The target was a bacterial DUF924 domain-containing protein.

Target sequence: MADPVEVLDFWLGEVGPAGWYAGGDELDAEVRQRFAEAWQAALGGGLEHWVEGTVATLAYIVLTDQMPRNMFRGTAEAFASDPLALAAARAALAAGWDMNAPEPERQFFYMPFEHSENAEDQALAVQLMTERLASDPEMALHARAHQAIIARFGRFPSRNDALGRETTPDEAVFLAEGGYGAVVRSLGG

Starting nanobody, numbered sequentially along the chain: EVQLVESGGGLVQAGGSLRLFCAASGFTLGDYFMAWLRQAPGKRREWVALISTRGKTYYADSVKDRFTISRDNAKNTVSLQMNSLKPEDTAIYFCARAEDGAIDLWGQGTQVTVSS

Co-folded model of the target and the binder:
């Protein structure tokens, strides 16, 4: 089973921005092959001891927030460990562990808030991305785009099919007219 | 119907240059991260270059300083300028759109062949 160093060596060293922002089927398959067992252990409560210090907590958040989106793209499992990632991110903020990580990897401490369908978490994500990722202002733009969607719908309509949620007429129009990309453009893109 | 169509591929001698184009229809290309990937015969598809919604660019180490990704919002195109081409650059080159960290739209590809 993978350990925290293996998770970070892969995600930060092998994958990098190309896979973070434009991942594909081959990356998804490799993530499943290498990390599905560790993810299942985390989902079952077996990896809570990783949530201590900057390195292991970052690995836990990557494993529970990022990697399921690769492993289970298009299904409810992609989001199943989001509550675990969010709790670890809150612990990291409370302890100050996020600030020990450099940009760009610091961003992953804040992604669970950006992924939350809760408006207060969204506001926190925008604040953190703006204040603590100053070297890349585009991060704050994307956080504001996520926030705008939650402010409008209370949830991410792009997840509806995966989660078996009925898409409302307003959400259907939103998705048909460009969805997330249109929001980014309206905010200054 | 959304789609991406690549063009500009062909045969070129080592050391030469080639410019690839990718035209988007059915959506505004500048709203998305856009990427070029390539696949040589018998190999996995690998990323080559990426451009963010704000124009920040990223390159694979193997092409850094030789290739340039750029975007023309007026024409709704992204392009890849390839200089100092090597036989190892021989591949089918794909344009791709990414949203939320994942590629969700692919072009059909354009062949680039670099002869020694």
């Amino acid at each position: 089973m993978a350990d925290p160093v293996e998770v970070l060596d892969f995600w930060l060293g092998e994958v990098g921005p190309a896979g973070w922002y434009a991942g594909g089927d081959e990356l998804d398959a490799e993530v499943r092959q290498r990390f599905a067992e560790a993810w299942q252990a985390a989902l079952g409560g077996g990896l809570e001891h990783w949530v201590e210090g900057t390195v292991a907590t970052l690995a836990y958040i990557v494993l529970t927030d990022q990697m399921p989106r690769n492993m289970f793209r298009g299904t409810a499992e992609a989001f199943a460990s989001d509550p675990l990632a969010l709790a670890a991110a809150r612990a990291a903020l409370a302890a100050g562990w996020d600030m020990n990580a450099p940009e760009p990897e610091r961003q992953f401490f804040y992604m669970p808030f950006e992924h939350s369908e809760n408006a207060e978490d969204q506001a926190l994500a925008v604040q953190l991305m703006t204040e603590r990722l100053a070297s890349d202002p585009e991060m704050a733009l994307h956080a504001r785009a996520h926030q705008a969607i939650i402010a409008r719908f209370g949830r991410f309509p792009s997840r509806n099919d995966a989660l078996g949620r009925e898409t409302t007429p307003d959400e259907a129009v939103f998705l048909a007219e460009g969805g997330y990309g249109a929001v980014v453009r309206s905010l200054g893109g | 119907e959304v789609q991406l169509v690549e063009s500009g591929g062909g045969l070129v001698q080592a050391g030469g240059s080639l410019r690839l184009f990718c035209a988007a229809s059915g959506f505004t290309l500048g709203d998305y991260f856009m990427a070029w990937l390539r696949q040589a015969p018998g190999k996995r598809r690998e990323w080559v270059a990426l451009i963010s919604t704000r124009g920040k660019t990223y390159y694979a180490d193997s092409v850094k300083d030789r290739f340039t990704i750029s975007r023309d919002n007026a024409k709704n195109t992204v392009s890849l300028q390839m200089n100092s081409l090597k036989p190892e650059d021989t591949a089918i080159y794909f344009c791709a759109r990414a949203e939320d960290g994942a590629i969700d739209l692919w072009g059909q590809g354009t062949q680039v062949t670099v002869s020694s």

All structures and changes in binding were computed, not measured.

The first candidate was L50K+I103F. Binder L50 in CDR2 rested against target Y21, while I103 in CDR3 lay on target A22 and G23, sharing a backbone hydrogen bond with G23. After these mutations, predicted affinity was lower, and the starting design remained the running best. The complex could not be modelled reliably. A charge beside Y21 or a bulky ring against the target loop may have fitted poorly.

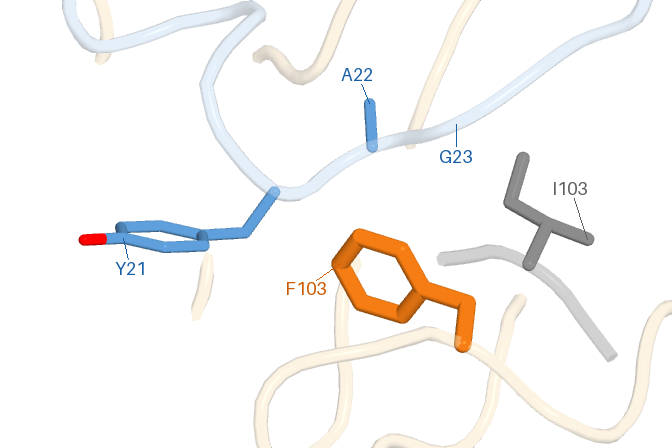
I103F near target Y21, A22 and G23, with the old side chain gray, the new one orange and target residues blue. Throughout, dashed lines are the polar contacts of just the one model drawn; only those that persist from model to model count as bonds in the text.

In Y32T+S52V+I103L, binder Y32 had grazed target G178 and G181, S52 had hydrogen-bonded to target E138, and I103 had met target A22 and G23. The combination was expected to lower affinity greatly and was dropped. No dependable binding arrangement emerged. Valine lacks the hydroxyl that bonded to E138, although that loss could not be separated from the other changes.

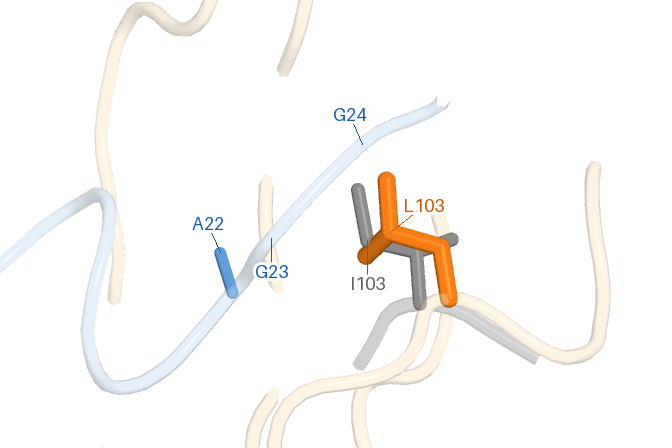
I103L beside target A22, G23 and G24.

Next came T53I+D104N. Binder T53 in CDR2 had hydrogen-bonded to target E138 and H142, while D104 had no steady contact. The substitutions enhanced predicted affinity and became the running best. I53 lay against target V184, N104 made no steady contact, and binder E99 lost its contact with target Y180. Nonpolar packing may have outweighed the lost hydrogen bonds, though removing the charge at 104 could also have helped.

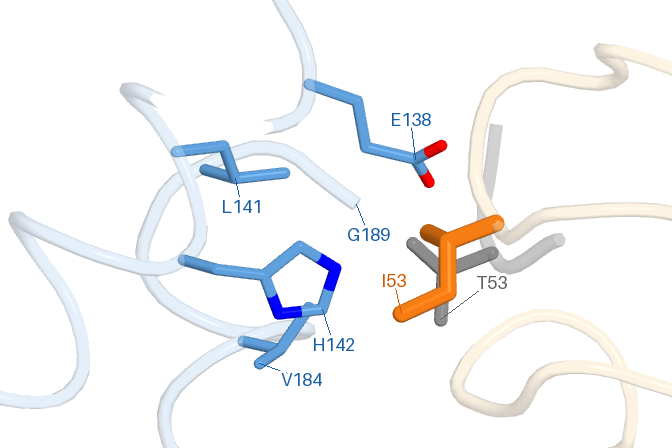
T53I among target E138, L141, H142 and V184.

F33L+L50M changed two binder residues that touched target Y21, with F33 in CDR1 also reaching target H142. The predicted consequence for complex formation was a large loss, so neither was kept. The binder's placement became uncertain. Perhaps Y21 needed the flat ring and branched leucine that had surrounded it.

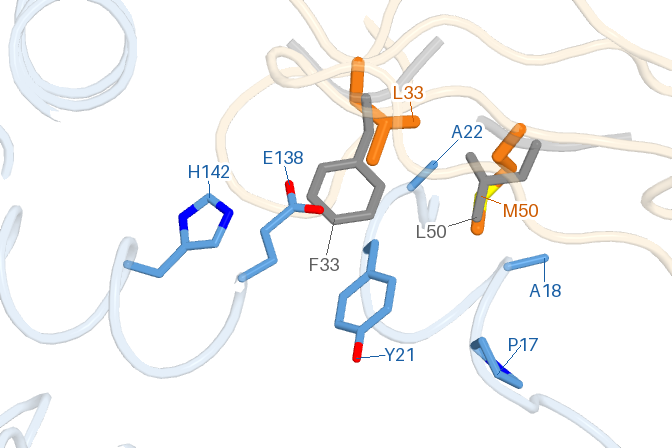
L50M and F33L near target P17, A18, Y21 and H142.

F33Y+I103L altered the binder ring against target Y21 and H142 and the isoleucine at target A22 and G23. Compared with the running best, it was predicted to reduce affinity sharply and was discarded. Without a trustworthy structure, both the added hydroxyl and the shifted branch point at 103 remained plausible causes.

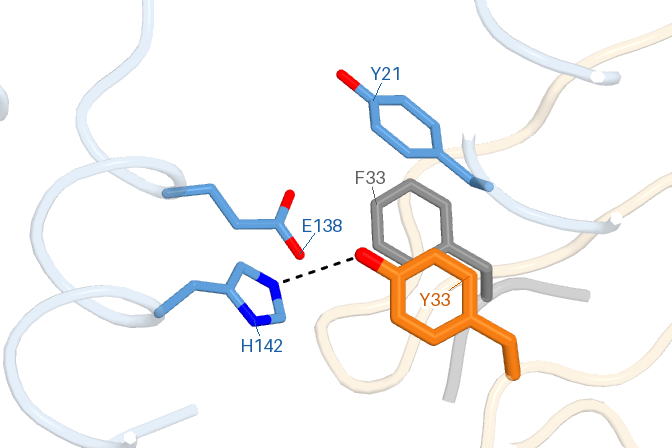
F33Y beside target Y21, E138 and H142.

G101L replaced the CDR3 glycine whose backbone hydrogen-bonded to that of target G23. The model suggested that this left affinity far lower than before, and glycine stayed. No reliable complex was found. Glycine takes little room and allows unusual backbone angles, either of which may have let CDR3 approach the target loop closely.

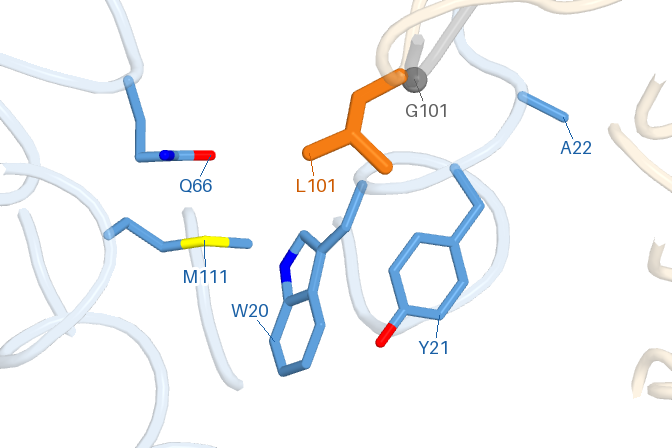
G101L among target W20, Y21, A22, Q66 and M111.

F33Y+Y58V+G101S spanned all three CDRs. Binder F33 had touched target Y21 and H142, Y58 had covered target P17 and Y21, and G101 had bonded to target G23. After the mutations, computed affinity was much lower, and the candidate was set aside. Its contacts were unresolved, but valine probably covered less surface than tyrosine, and even serine may have crowded position 101.

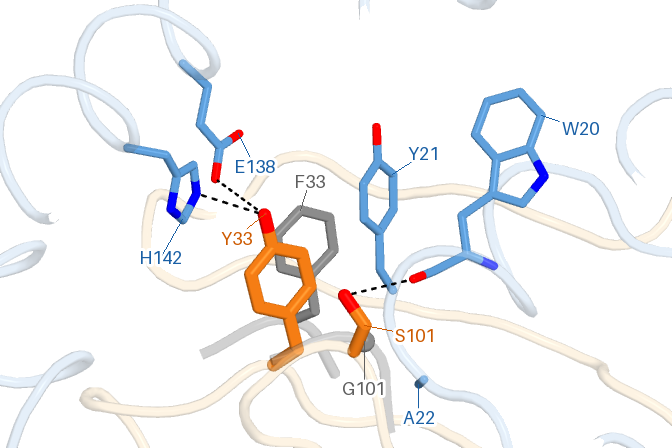
G101S and F33Y near target W20, Y21, A22, E138 and H142.

S52T+G55S+T57A lay within CDR2, where S52 hydrogen-bonded to target E138 and the other two residues had no lasting contacts. These mutations were expected to leave affinity roughly intact, and the running best was unchanged. T52 kept the bond, while S55 and A57 gained no steady partners. Retaining a hydroxyl at 52 probably explained the tolerance.

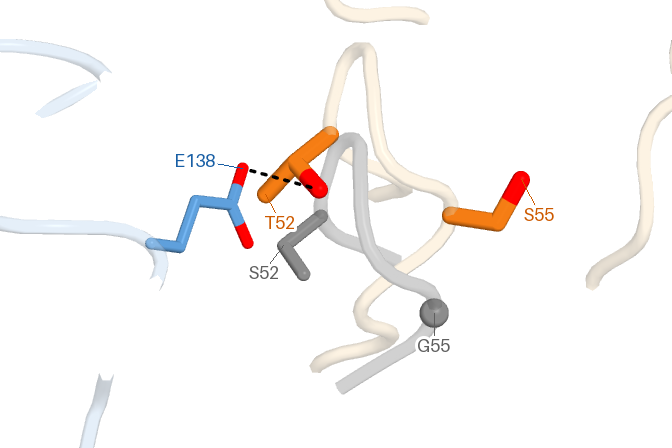
S52T and G55S beside target E138.

A98P+I103L changed two CDR3 residues resting on target A22, with I103 also bonded to the backbone of target G23. The substitutions greatly reduced predicted affinity and were not retained. The binder could not be placed with confidence. Proline may have distorted CDR3, but leucine at 103 was also suspect, having appeared in two earlier large losses, though never alone.

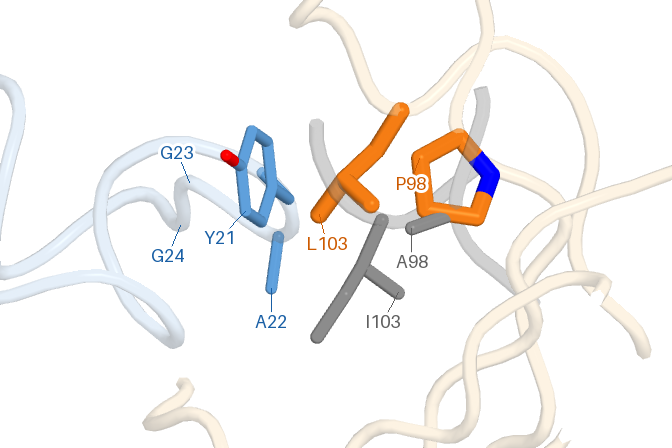
I103L and A98P near target Y21, A22, G23 and G24.

In T28E+G101F, binder T28 had only brushed target R185, whereas G101 had bonded to target G23. The computed effect on binding was a large loss, and the running best stood. No convincing complex emerged. As with G101L, a large side chain at 101 probably obstructed the close backbone approach, although T28E was not tested separately.

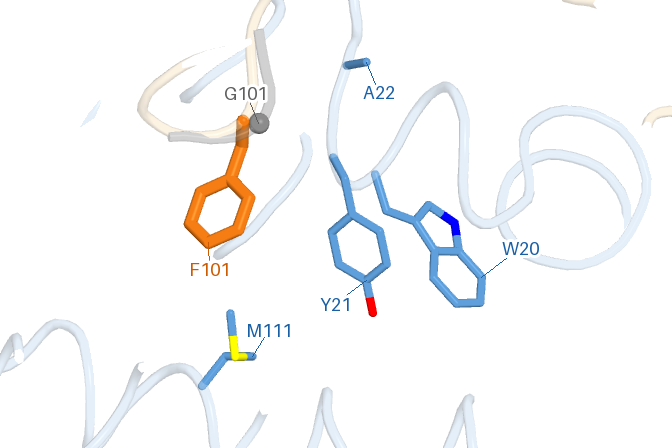
G101F among target W20, Y21, A22 and M111.

Y32N+E99I changed a CDR1 and a CDR3 residue, neither in steady contact with the target by then. Against the running best, the pair was predicted to reduce affinity greatly and was dropped. The binding geometry was uncertain, and the earlier contacts did not explain the loss. These residues may have supported the binder's own loops.

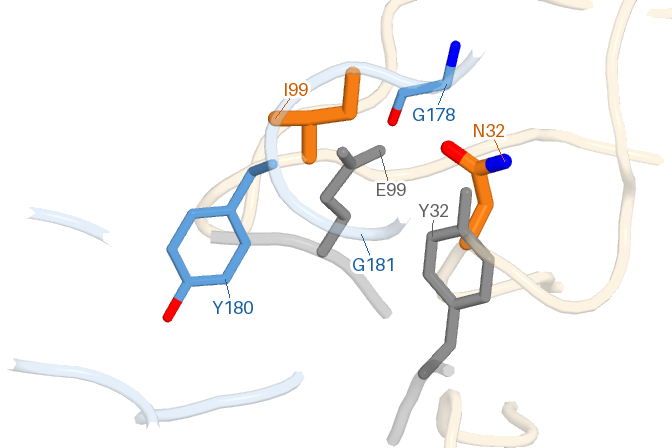
E99I and Y32N near target G178, Y180 and G181.

R54L replaced a CDR2 arginine that lay against target E138 and L141 and hydrogen-bonded to E138 through its backbone. The model suggested that affinity ended higher than before, and the mutation joined the running best. L54 lost the hydrogen bond but still touched both residues and also reached target V184. The nonpolar L141 and V184 probably suited a neutral side chain better than a long, charged one.

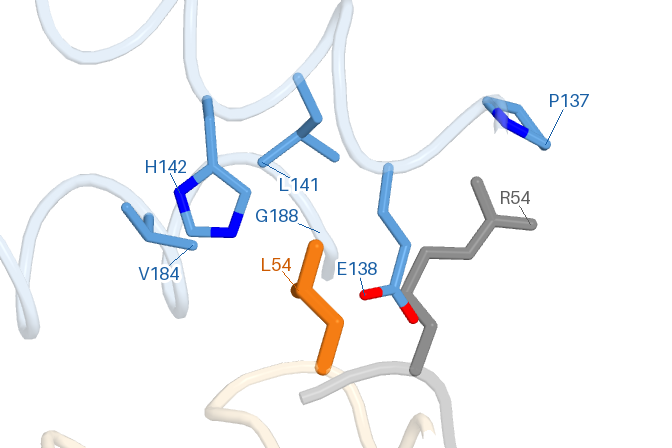
R54L among target P137, E138, L141 and V184.

I103V shortened the CDR3 residue that touched target A22 and bonded to target G23. After this mutation, predicted affinity was about the same, and the running best kept isoleucine. V103 preserved both interactions. Valine shares isoleucine's branching next to the backbone, so that shape may have mattered more than length.

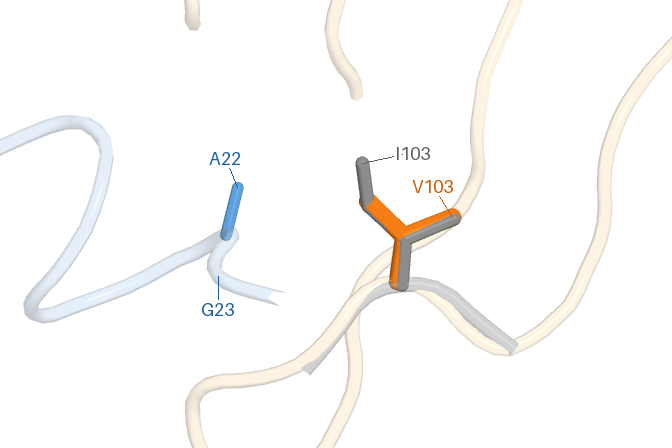
I103V beside target A22 and G23.

In D31W+G55S+I103V, binder D31 in CDR1 had touched target G181 and A182 and formed a salt bridge with target R185. Binder G55 had skimmed target E138, and I103 had met target A22 and G23. The set was expected to raise affinity, and all three were carried forward. W31 spread across target E177, G178, G181, A182 and R185, while S55 had no steady contact and V103 kept the existing ones. Because G55S and I103V had appeared in neutral candidates, tryptophan was the likeliest contributor. Its broad ring could lie over the small residues of this helical surface, apparently repaying the lost salt bridge.

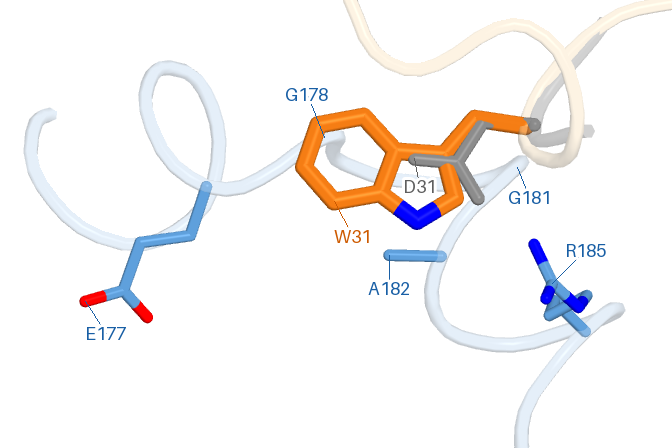
D31W beside target E177, G178, G181, A182 and R185.

D100Y+V103T altered CDR3, where the D100 backbone hydrogen-bonded to target R73 and V103 engaged target A22 and G23. The substitutions strongly reduced modelled affinity and were discarded. Y100 had no stable contact, and T103 hydrogen-bonded to the backbone of A22 instead of G23. Elsewhere, binder L54 reached target G188, and binder R71 approached the similarly charged target R185. This suggested a shifted binder that had lost useful CDR3 bonds.

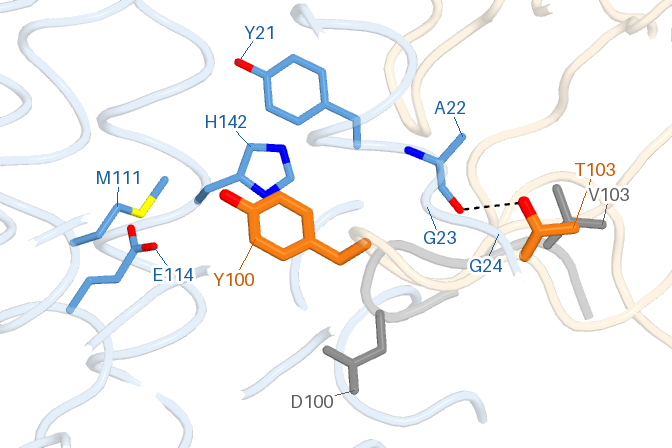
V103T and D100Y near target Y21, A22, G23, M111 and H142.

In G30S+D100I, binder G30 had lightly touched target R185, and D100 had bonded to target R73. The predicted result was a large loss of binding, so the running best was retained. The complex was too uncertain to interpret. Although the R73 bond used the backbone, aspartate may have helped hold CDR3 in shape, and a cost from G30S was also possible.

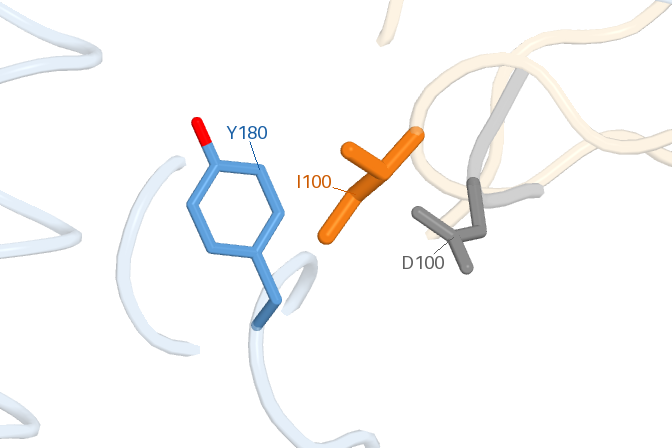
D100I near target Y180.

M34V+L54A paired a CDR1 residue lacking steady target contact with the CDR2 leucine against target E138, L141 and V184. Compared with the running best, it was predicted to enhance affinity, and both mutations were kept. V34 made no steady contact, and A54 touched only E138, so the contacts did not explain the gain. Removing arginine may have mattered more at 54 than adding leucine, while V34 may have adjusted the binder's internal packing.

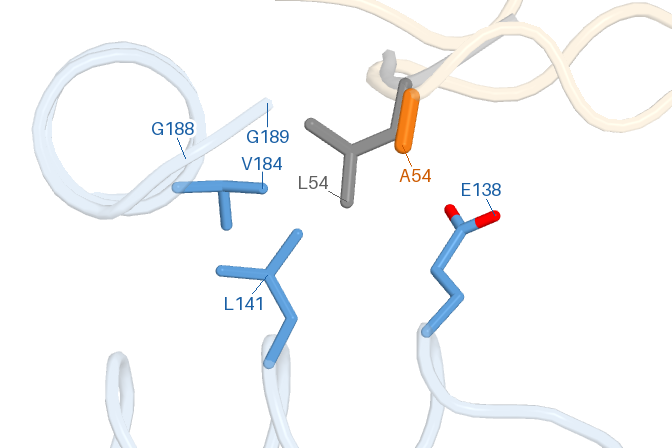
L54A near target E138, L141, V184 and G188.

L50N+A102M changed binder L50, against target Y21, and binder A102, against target R73. The model suggested that affinity fell far below its previous level, and neither mutation was adopted. No credible placement was obtained. Asparagine may have weakened nonpolar packing at Y21, or methionine may have been too long for the space beside R73.

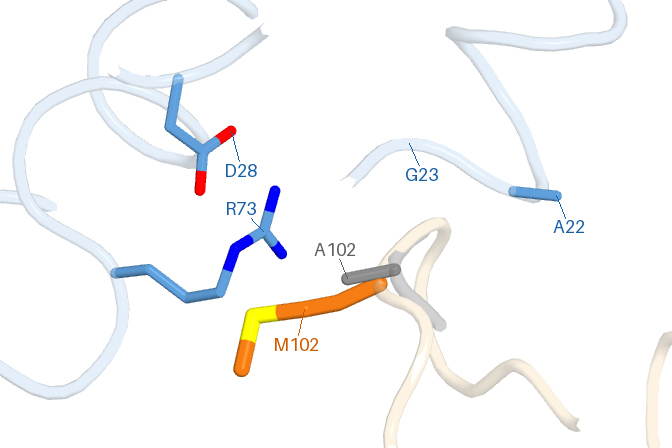
A102M, laid onto the earlier design's pose, near target A22, G23, D28 and R73.

The best design overall carried D31W+M34V+T53I+R54A+G55S+I103V+D104N. It was predicted to bind far better than the starting nanobody, with a confidently modelled interface.

Final sequence: EVQLVESGGGLVQAGGSLRLFCAASGFTLGWYFVAWLRQAPGKRREWVALISIASKTYYADSVKDRFTISRDNAKNTVSLQMNSLKPEDTAIYFCARAEDGAVNLWGQGTQVTVSS

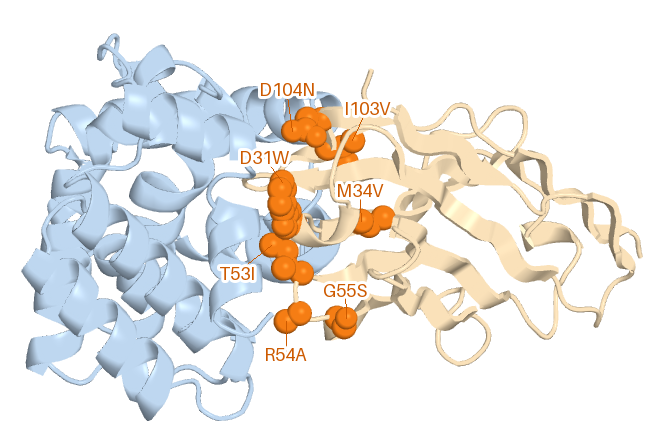
The whole final complex, with the target pale blue, the binder pale orange and side chains that differ from the start as orange spheres.

Overall, the predictions favored a compact CDR3 against target A22, G23 and R73. That meant glycine at binder 101 and isoleucine or valine at 103 for the backbone bonds to G23, with A98, D100 and A102 retained. Around target P17, A18 and Y21, they favored the binder's aromatic and nonpolar F33, W47, L50 and Y58. The preferred designs also placed a broad ring at binder 31 over target G181 and its neighbours, isoleucine at 53 against target V184, and an uncharged residue, as small as alanine, at 54. Polar support came from a hydroxyl at binder 52 for target E138, and from salt bridges joining binder K56 to target D136 and binder R44 to target E26.

The clearest thing to avoid was bulk at binder 101. Predicted affinity also fell in candidates that replaced F33, L50 or D100, or put leucine, phenylalanine or threonine at 103, although those mutations always came with others and their individual costs remained uncertain.